# Changing a minibinder against a DUF190 domain-containing protein

The target is a DUF190 domain-containing protein from Ktedonobacterales, possibly a single domain of it: MANQLRASSRLRGKRLRIFIGEEQKQQGRPLYQLLLEAAYRHGALVATVLRGIEGFGPQQRLATNRFSDIAENLPLIVDIVIQEQRLSSLLVELDSLVEQGMITSTPIEMLLPGGDA

The starting design is a 92-residue minibinder: SAEIEEMLEELKENMDDAEEALNEAEELLEEVKDNPDDEELREEFAEQVKEIAPDFKKIRKKFNELGDEVDEELALEYVELSQRLKRLMRQI

The predicted pose of the binder on its target:
Amino acid sequence: MANQLRASSRLRGKRLRIFIGEEQKQQGRPLYQLLLEAAYRHGALVATVLRGIEGFGPQQRLATNRFSDIAENLPLIVDIVIQEQRLSSLLVELDSLVEQGMITSTPIEMLLPGGDA
Amino acid sequence: SAEIEEMLEELKENMDDAEEALNEAEELLEEVKDNPDDEELREEFAEQVKEIAPDFKKIRKKFNELGDEVDEELALEYVELSQRLKRLMRQI
Repeated sequence: MANQLRASSRLRGKRLRIFIGEEQKQQGRPLYQLLLEAAYRHGALVATVLRGIEGFGPQQRLATNRFSDIAENLPLIVDIVIQEQRLSSLLVELDSLVEQGMITSTPIEMLLPGGDA
Repeated sequence: SAEIEEMLEELKENMDDAEEALNEAEELLEEVKDNPDDEELREEFAEQVKEIAPDFKKIRKKFNELGDEVDEELALEYVELSQRLKRLMRQI
């Protein structure tokens, strides 16, 4: 196992996407910040907050700025890349933080320049 | 360890029980949708969903105690079940 990782620049893991609204909060703080911090603490390789210009979530309520001078509660995607061995503990924490929203998981191979880490 | 393996087996059993409870609640939700004026049926649905939530709290606690001893497949299954509960809670 370890020898294969040293000989390869391909790592297995997951891309997690958490679909939330930008105005969601947990413990008085913006939810997207908490999710990003959790990803950092669990050793995610990359994490990014993406802001959508419009969309809807599991509650089927369209969020848009097409009909208002002020955009409200636009959709966010918190996009996280993490290695397999760190996935379980991060997933459970993300789920505990996300009261309203959705988490998706996609298997990925990560191609790292310069060989083994 | 034998202790870790026993905890994992209990966790899997608890998750199977929770999934069965979710299936039953989802069936009841369909009845609620078919009978939108039946307030007693909607209240029954709400009570049934609320009774499932403590089971998930106990399951989550076991996951936290096991940490990365739980493989990714079981953790993904847990998140799927948890998302199903959250969807039901929004229908109350």

The site centers on a target helix that includes Ser88, Ser89, Leu91, Val92 and Asp95, and continues into a loop carrying Val98 and Glu99. The binder meets it with helix 2, helix 3 and the loop between them. All structures and binding outcomes here come from computer models, not from measurements. Each variant is made from, and compared with, the current lead, which at first is the starting design.

## 1. D68Q

Asp68, in the binder's loop, hydrogen-bonds to the side chain and backbone of target Ser89. The model predicts impaired binding for D68Q, so the change is dropped.

The variant has no reliable modeled position on the target. Glutamine is one carbon longer than aspartate and may overshoot a partner that a short side chain reaches well.

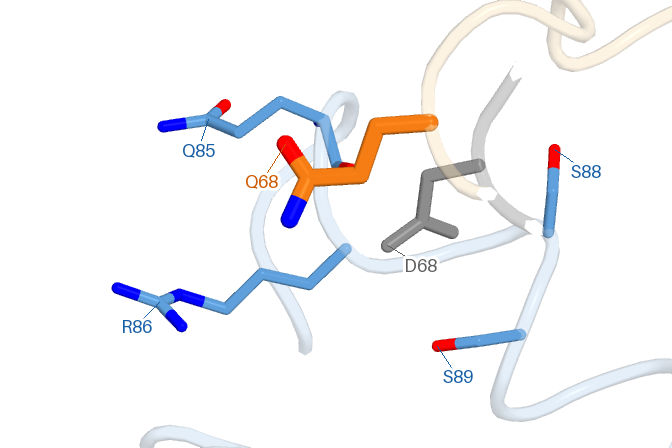
D68Q beside target Gln85, Arg86, Ser88 and Ser89, with the old side chain in gray, the new one in orange and target residues in blue. These views use one predicted model apiece and draw its polar contacts as dashes; only those that persist from model to model count as bonds in the text.

## 2. S82N+R90S

Both changes are in binder helix 3, where Ser82 hydrogen-bonds to target Asp95 and Arg90 grazes target Gln59 and Glu99. If we introduce S82N+R90S, we expect much looser binding, and the lead stays as it is.

The model cannot settle on a complex. Asparagine may fit poorly against Asp95, and serine removes a positive charge near Glu99, but the two effects cannot be separated.

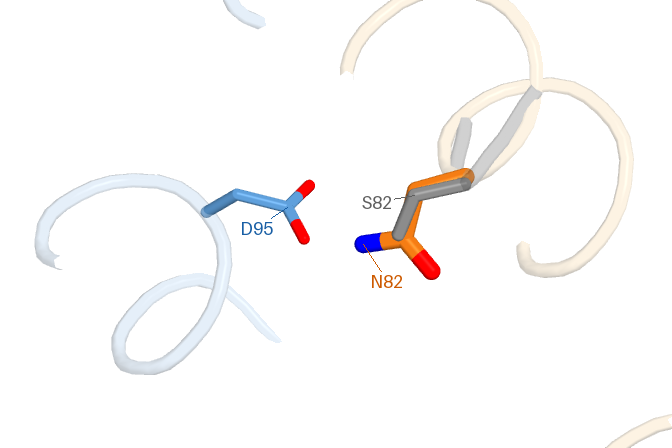
S82N near target Asp95, with the variant overlaid on the earlier design's pose.

## 3. N64Y+K86E

Asn64, in binder helix 2, only brushes target Val92. Lys86, in helix 3, forms a salt bridge with target Asp95, hydrogen-bonds to the backbone of Asp95 and Val98, and rests against Glu99. The N64Y+K86E variant is predicted to bind far worse and is set aside.

No dependable pose emerges. Placing a negative charge between Asp95 and Glu99 is a plausible cause, though the bulky tyrosine could also contribute.

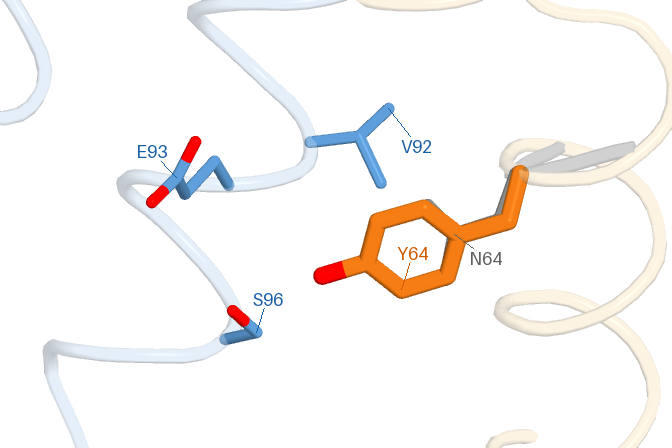
N64Y near target Val92, Glu93 and Ser96, with the variant overlaid on the earlier design's pose.

## 4. S82H

This change replaces the small hydroxyl side chain that links binder position 82 to target Asp95. Model output for S82H shows impaired binding, and Ser82 stays.

His82 still hydrogen-bonds to Asp95 and also leans against it, while binder Glu72 gains a backbone hydrogen bond to target Ser88. However, binder Asp68 loses its bond to the backbone of target Ser89, and binder Val79 loses contact with target Leu91. The larger ring seems to keep the local bond at the cost of shifting the rest of the interface.

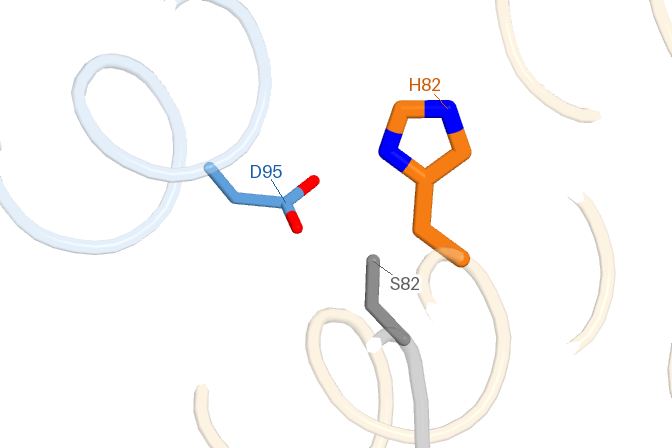
S82H next to target Asp95.

## 5. D71Q+Y78N

Asp71, in the binder's loop, hydrogen-bonds through its backbone to target Ser88, and Tyr78, in helix 3, lies against target Asp95. With D71Q+Y78N, we expect much looser binding, so neither change is kept.

The placement of the binder becomes uncertain. Glutamine could in principle make the same backbone bond, which makes the lost aromatic ring the likelier cause, although this pair does not isolate it.

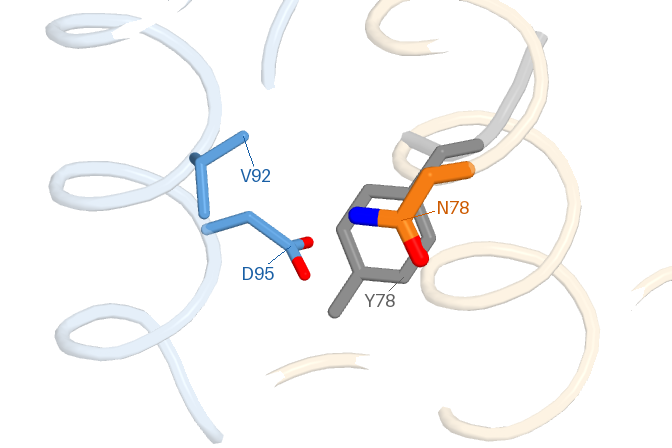
Y78N near target Val92 and Asp95.

## 6. D71K+K86H

This variant reverses the charge of binder Asp71, whose backbone bonds to target Ser88, and replaces binder Lys86, the salt-bridge partner of target Asp95. It is predicted to bind far worse and is not adopted.

The model finds no convincing arrangement. Histidine is shorter than lysine and mostly uncharged at neutral pH, so it probably cannot take over the same bonds. The share due to D71K is unknown.

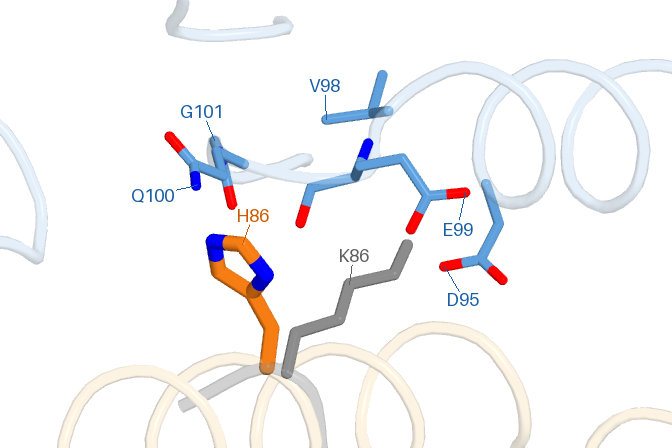
K86H near target Asp95, Val98, Glu99, Gln100 and Gly101, with the variant overlaid on the earlier design's pose.

## 7. R60L

Arg60, in binder helix 2, sits against target Val92. The model predicts impaired binding for R60L, and the lead is unchanged.

No trustworthy pose results. Leucine would seem a natural neighbor for valine, so the old contact does not explain the loss. Arginine's reach or its charge near an acidic surface may help in this version of the binder.

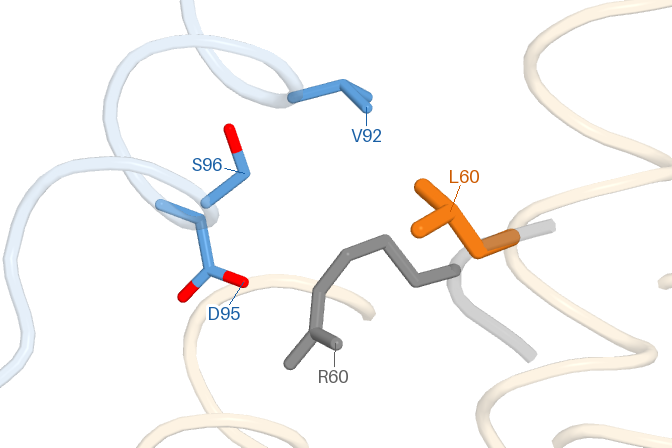
R60L near target Val92, Asp95 and Ser96.

## 8. Y78D

Here binder Tyr78, whose ring rests on target Asp95, is changed alone. If we introduce Y78D, the expected result is much looser binding, so the tyrosine is retained.

The complex is no longer well defined. Aspartate removes a broad contact surface and brings a negative charge close to Asp95. Since the variant with neutral asparagine here also fares badly, the missing ring may matter in addition to any repulsion.

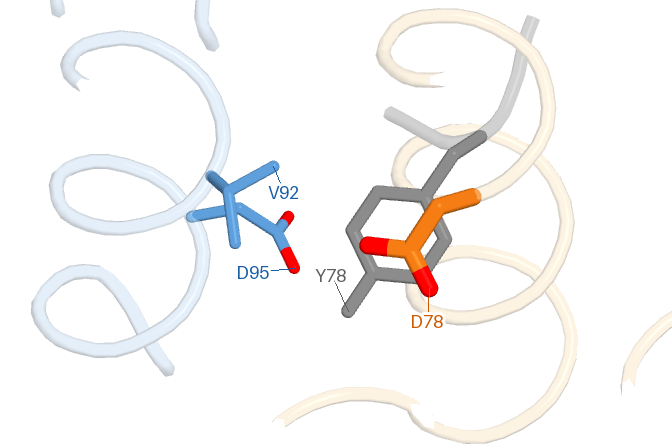
Y78D near target Val92 and Asp95.

## 9. S82A+Q83M

In binder helix 3, Ser82 hydrogen-bonds to target Asp95, while Gln83 makes only glancing contact with target Ile103. The S82A+Q83M variant binds far worse in the prediction and is discarded.

The model cannot place it with confidence. Alanine has no hydroxyl to offer Asp95, and methionine removes a second polar group nearby. Either could be responsible.

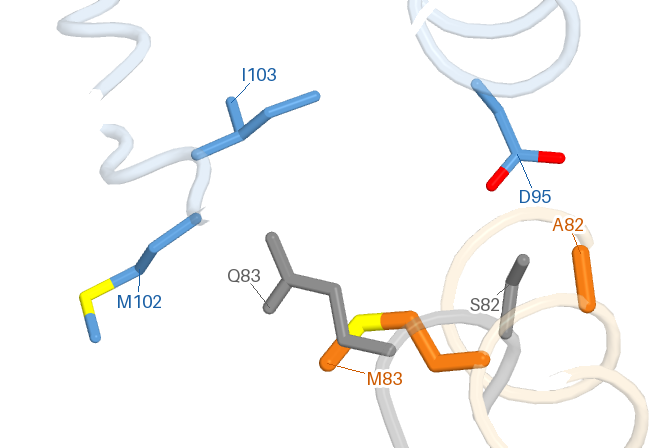
S82A+Q83M near target Asp95, Met102 and Ile103.

## 10. R60V+V70L

Binder Arg60 contacts target Val92, and Val70, in the binder's loop, makes a backbone hydrogen bond to target Ser88. Model output for R60V+V70L points to severely impaired binding, and the pair is dropped.

Its pose is unresolved. Valine is poorly suited to helices and lacks arginine's reach, while the larger leucine might displace the loop. Neither explanation is tested separately.

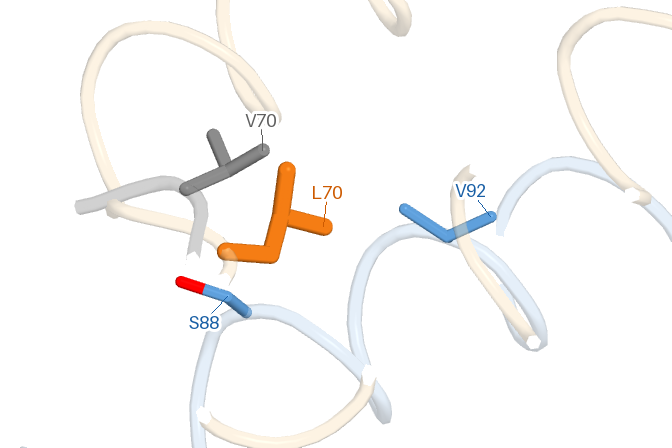
V70L near target Ser88 and Val92.

## 11. Q83K+K86P

Binder Gln83 lightly touches target Ile103, and binder Lys86 bonds to target Asp95 and Val98. With Q83K+K86P, we expect much looser binding, so the starting design remains the current lead.

No reliable complex is obtained. Proline removes the charged side chain and tends to break a helix. A lysine one turn earlier does not appear to compensate, though its own effect is unknown.

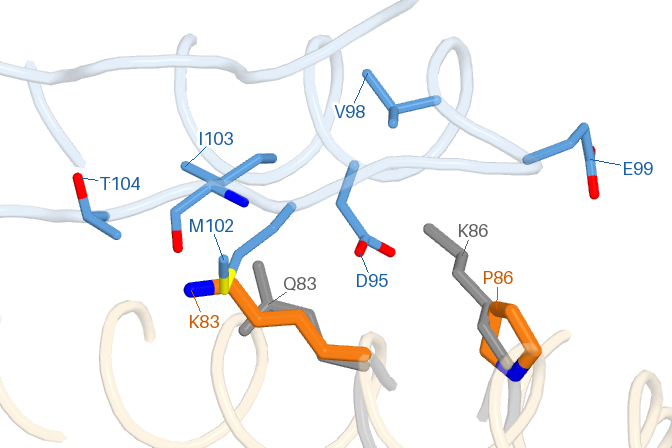
Q83K+K86P near target Asp95, Val98, Glu99 and Ile103, with the variant overlaid on the earlier design's pose.

## 12. F63A

Phe63, in binder helix 2, presses against target Val92. The F63A variant is predicted to bind better and becomes the current lead.

Ala63 still touches Val92, and binder Arg90 gains a hydrogen bond to the backbone of target Glu99. The ring is apparently unnecessary for the Val92 contact, and removing it may let the binder settle more favorably along the site.

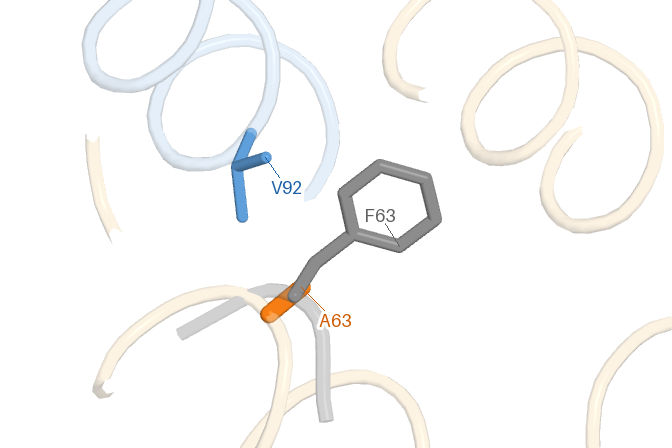
F63A next to target Val92.

## 13. D68N

In the current lead, binder Asp68 hydrogen-bonds to the side chain and backbone of target Ser89 and lies against target Arg86. The model predicts improved binding for D68N, which is carried forward alongside F63A.

Asn68 keeps those contacts, fits snugly against Ser89 and adds a hydrogen bond to the backbone of target Ser88. Asparagine is about the size of aspartate, but its amide can donate hydrogen bonds as well as accept them. Glutamine offers the same group on a longer arm and fared worse in the starting design, which suggests that length matters too.

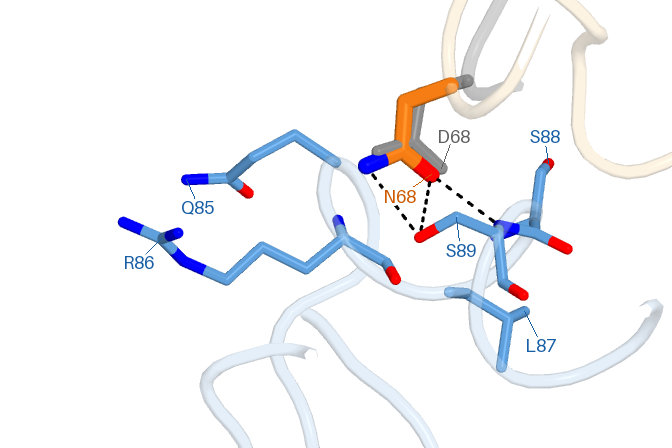
D68N beside target Gln85, Arg86, Leu87, Ser88 and Ser89.

## 14. K86I

Binder Lys86 still forms its salt bridge with target Asp95 and its hydrogen bonds to the backbone of Asp95 and Val98. If we introduce K86I, we expect much looser binding, so the lysine stays.

The model loses any clear pose. Isoleucine can make none of these polar bonds. This single change isolates position 86 and agrees with the paired variants carrying glutamate, histidine or proline there: a long, positively charged side chain appears to be needed.

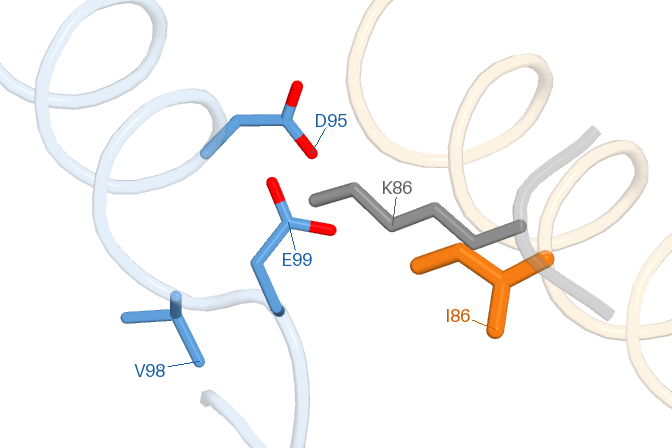
K86I near target Asp95, Val98 and Glu99, with the variant overlaid on the earlier design's pose.

## 15. N64I

Binder Asn64 sits at the edge of the interface, just within reach of target Val92. The N64I variant is predicted to bind about equally and is not carried forward.

Ile64 also only skims Val92. A hydrophobic side chain probably gains little where it buries so little surface.

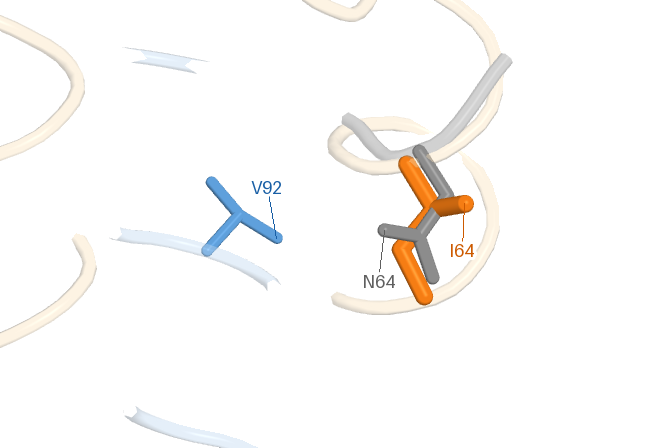
N64I near target Val92.

## 16. E72S+L76F

Glu72, at the start of binder helix 3, forms a salt bridge with target Lys14 and touches Leu87, but also lies near the like charge of target Glu84. Binder Leu76 rests on target Leu91. Model output for E72S+L76F shows improved binding, and both changes join the current lead.

Ser72 gives up the salt bridge and hydrogen-bonds to Glu84. Phe76 spreads across target Leu87, Leu91 and Ser105, and binder Gln83 gains a hydrogen bond to target Asp95. Relief of repulsion and fuller coverage of the leucine patch are both plausible reasons, and neither change can be credited alone.

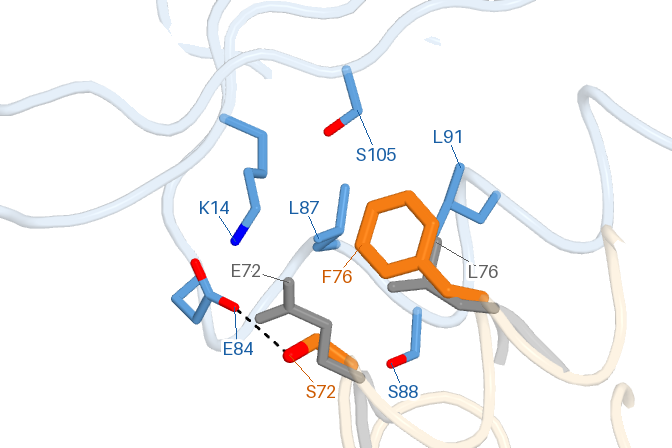
E72S+L76F among target Lys14, Glu84, Leu87, Ser88, Leu91 and Ser105.

## 17. R60M+D71P

In the current lead, binder Arg60 has no persistent contact with the target, while the backbone of binder Asp71 still hydrogen-bonds to target Ser88. With R60M+D71P, we expect roughly steady binding, and the lead is retained.

Met60 likewise makes no lasting contact, and Pro71 only brushes Ser88. Position 60 may matter less now that it is disengaged. The backbone bond at 71 seems dispensable here, perhaps because proline stiffens the loop, although the two changes could also offset each other.

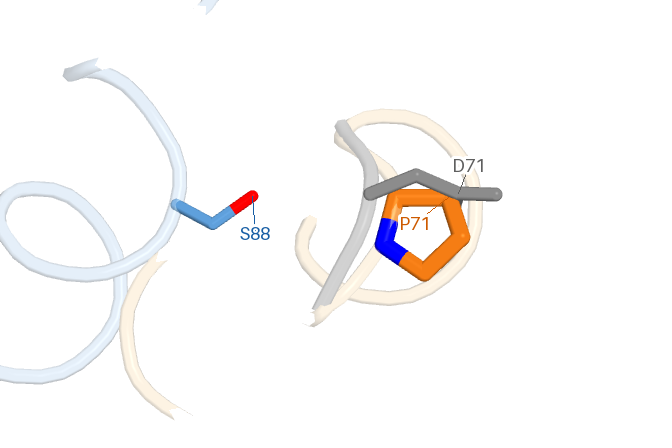
D71P next to target Ser88.

## The final design

The best design carries F63A+D68N+E72S+L76F: SAEIEEMLEELKENMDDAEEALNEAEELLEEVKDNPDDEELREEFAEQVKEIAPDFKKIRKKANELGNEVDSELAFEYVELSQRLKRLMRQI

It is predicted to bind far better than the starting design, and its interface is modeled with confidence.

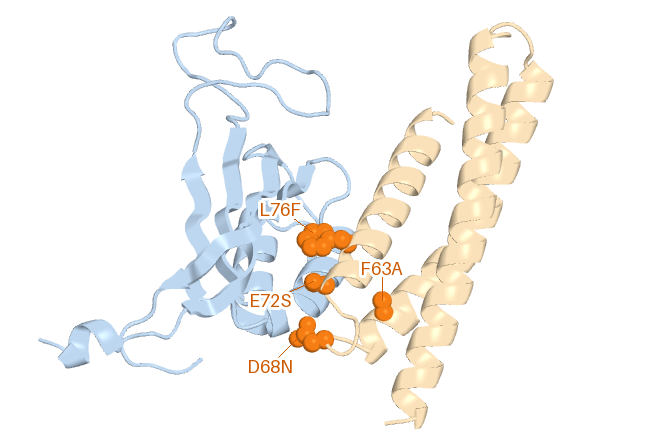
The whole final complex, with the target in pale blue, the binder in pale orange and the side chains that differ from the start as orange spheres.

## What this target wants from a binder

The predictions favor a binder that surrounds target Asp95 with suitable partners. Binder position 86 needs a long, positive side chain, with lysine bridging to Asp95 and reaching the target backbone. Position 82 favors a small hydrogen-bond donor such as serine, and position 78 a broad ring such as tyrosine. Binder Gln83 adds a bond to Asp95, and Arg90 reaches the backbone of target Glu99.

At the other end of the site, the models favor a short amide at binder position 68, bonding to target Gln85, Ser88 and Ser89, while the backbone of the binder's loop holds Ser88. Serine at 72, facing target Glu84, and phenylalanine at 76, covering target Leu87 and Leu91, are favored as a pair. Binder Val79 also covers Leu91, and alanine is preferred to phenylalanine at 63, opposite target Val92.

The predictions argue against replacing Lys86, putting a negative charge at 78, enlarging 82 or lengthening 68. Binder positions 60, 64 and 71 look more tolerant in the later designs, but none of the changes tried there yields a predicted gain.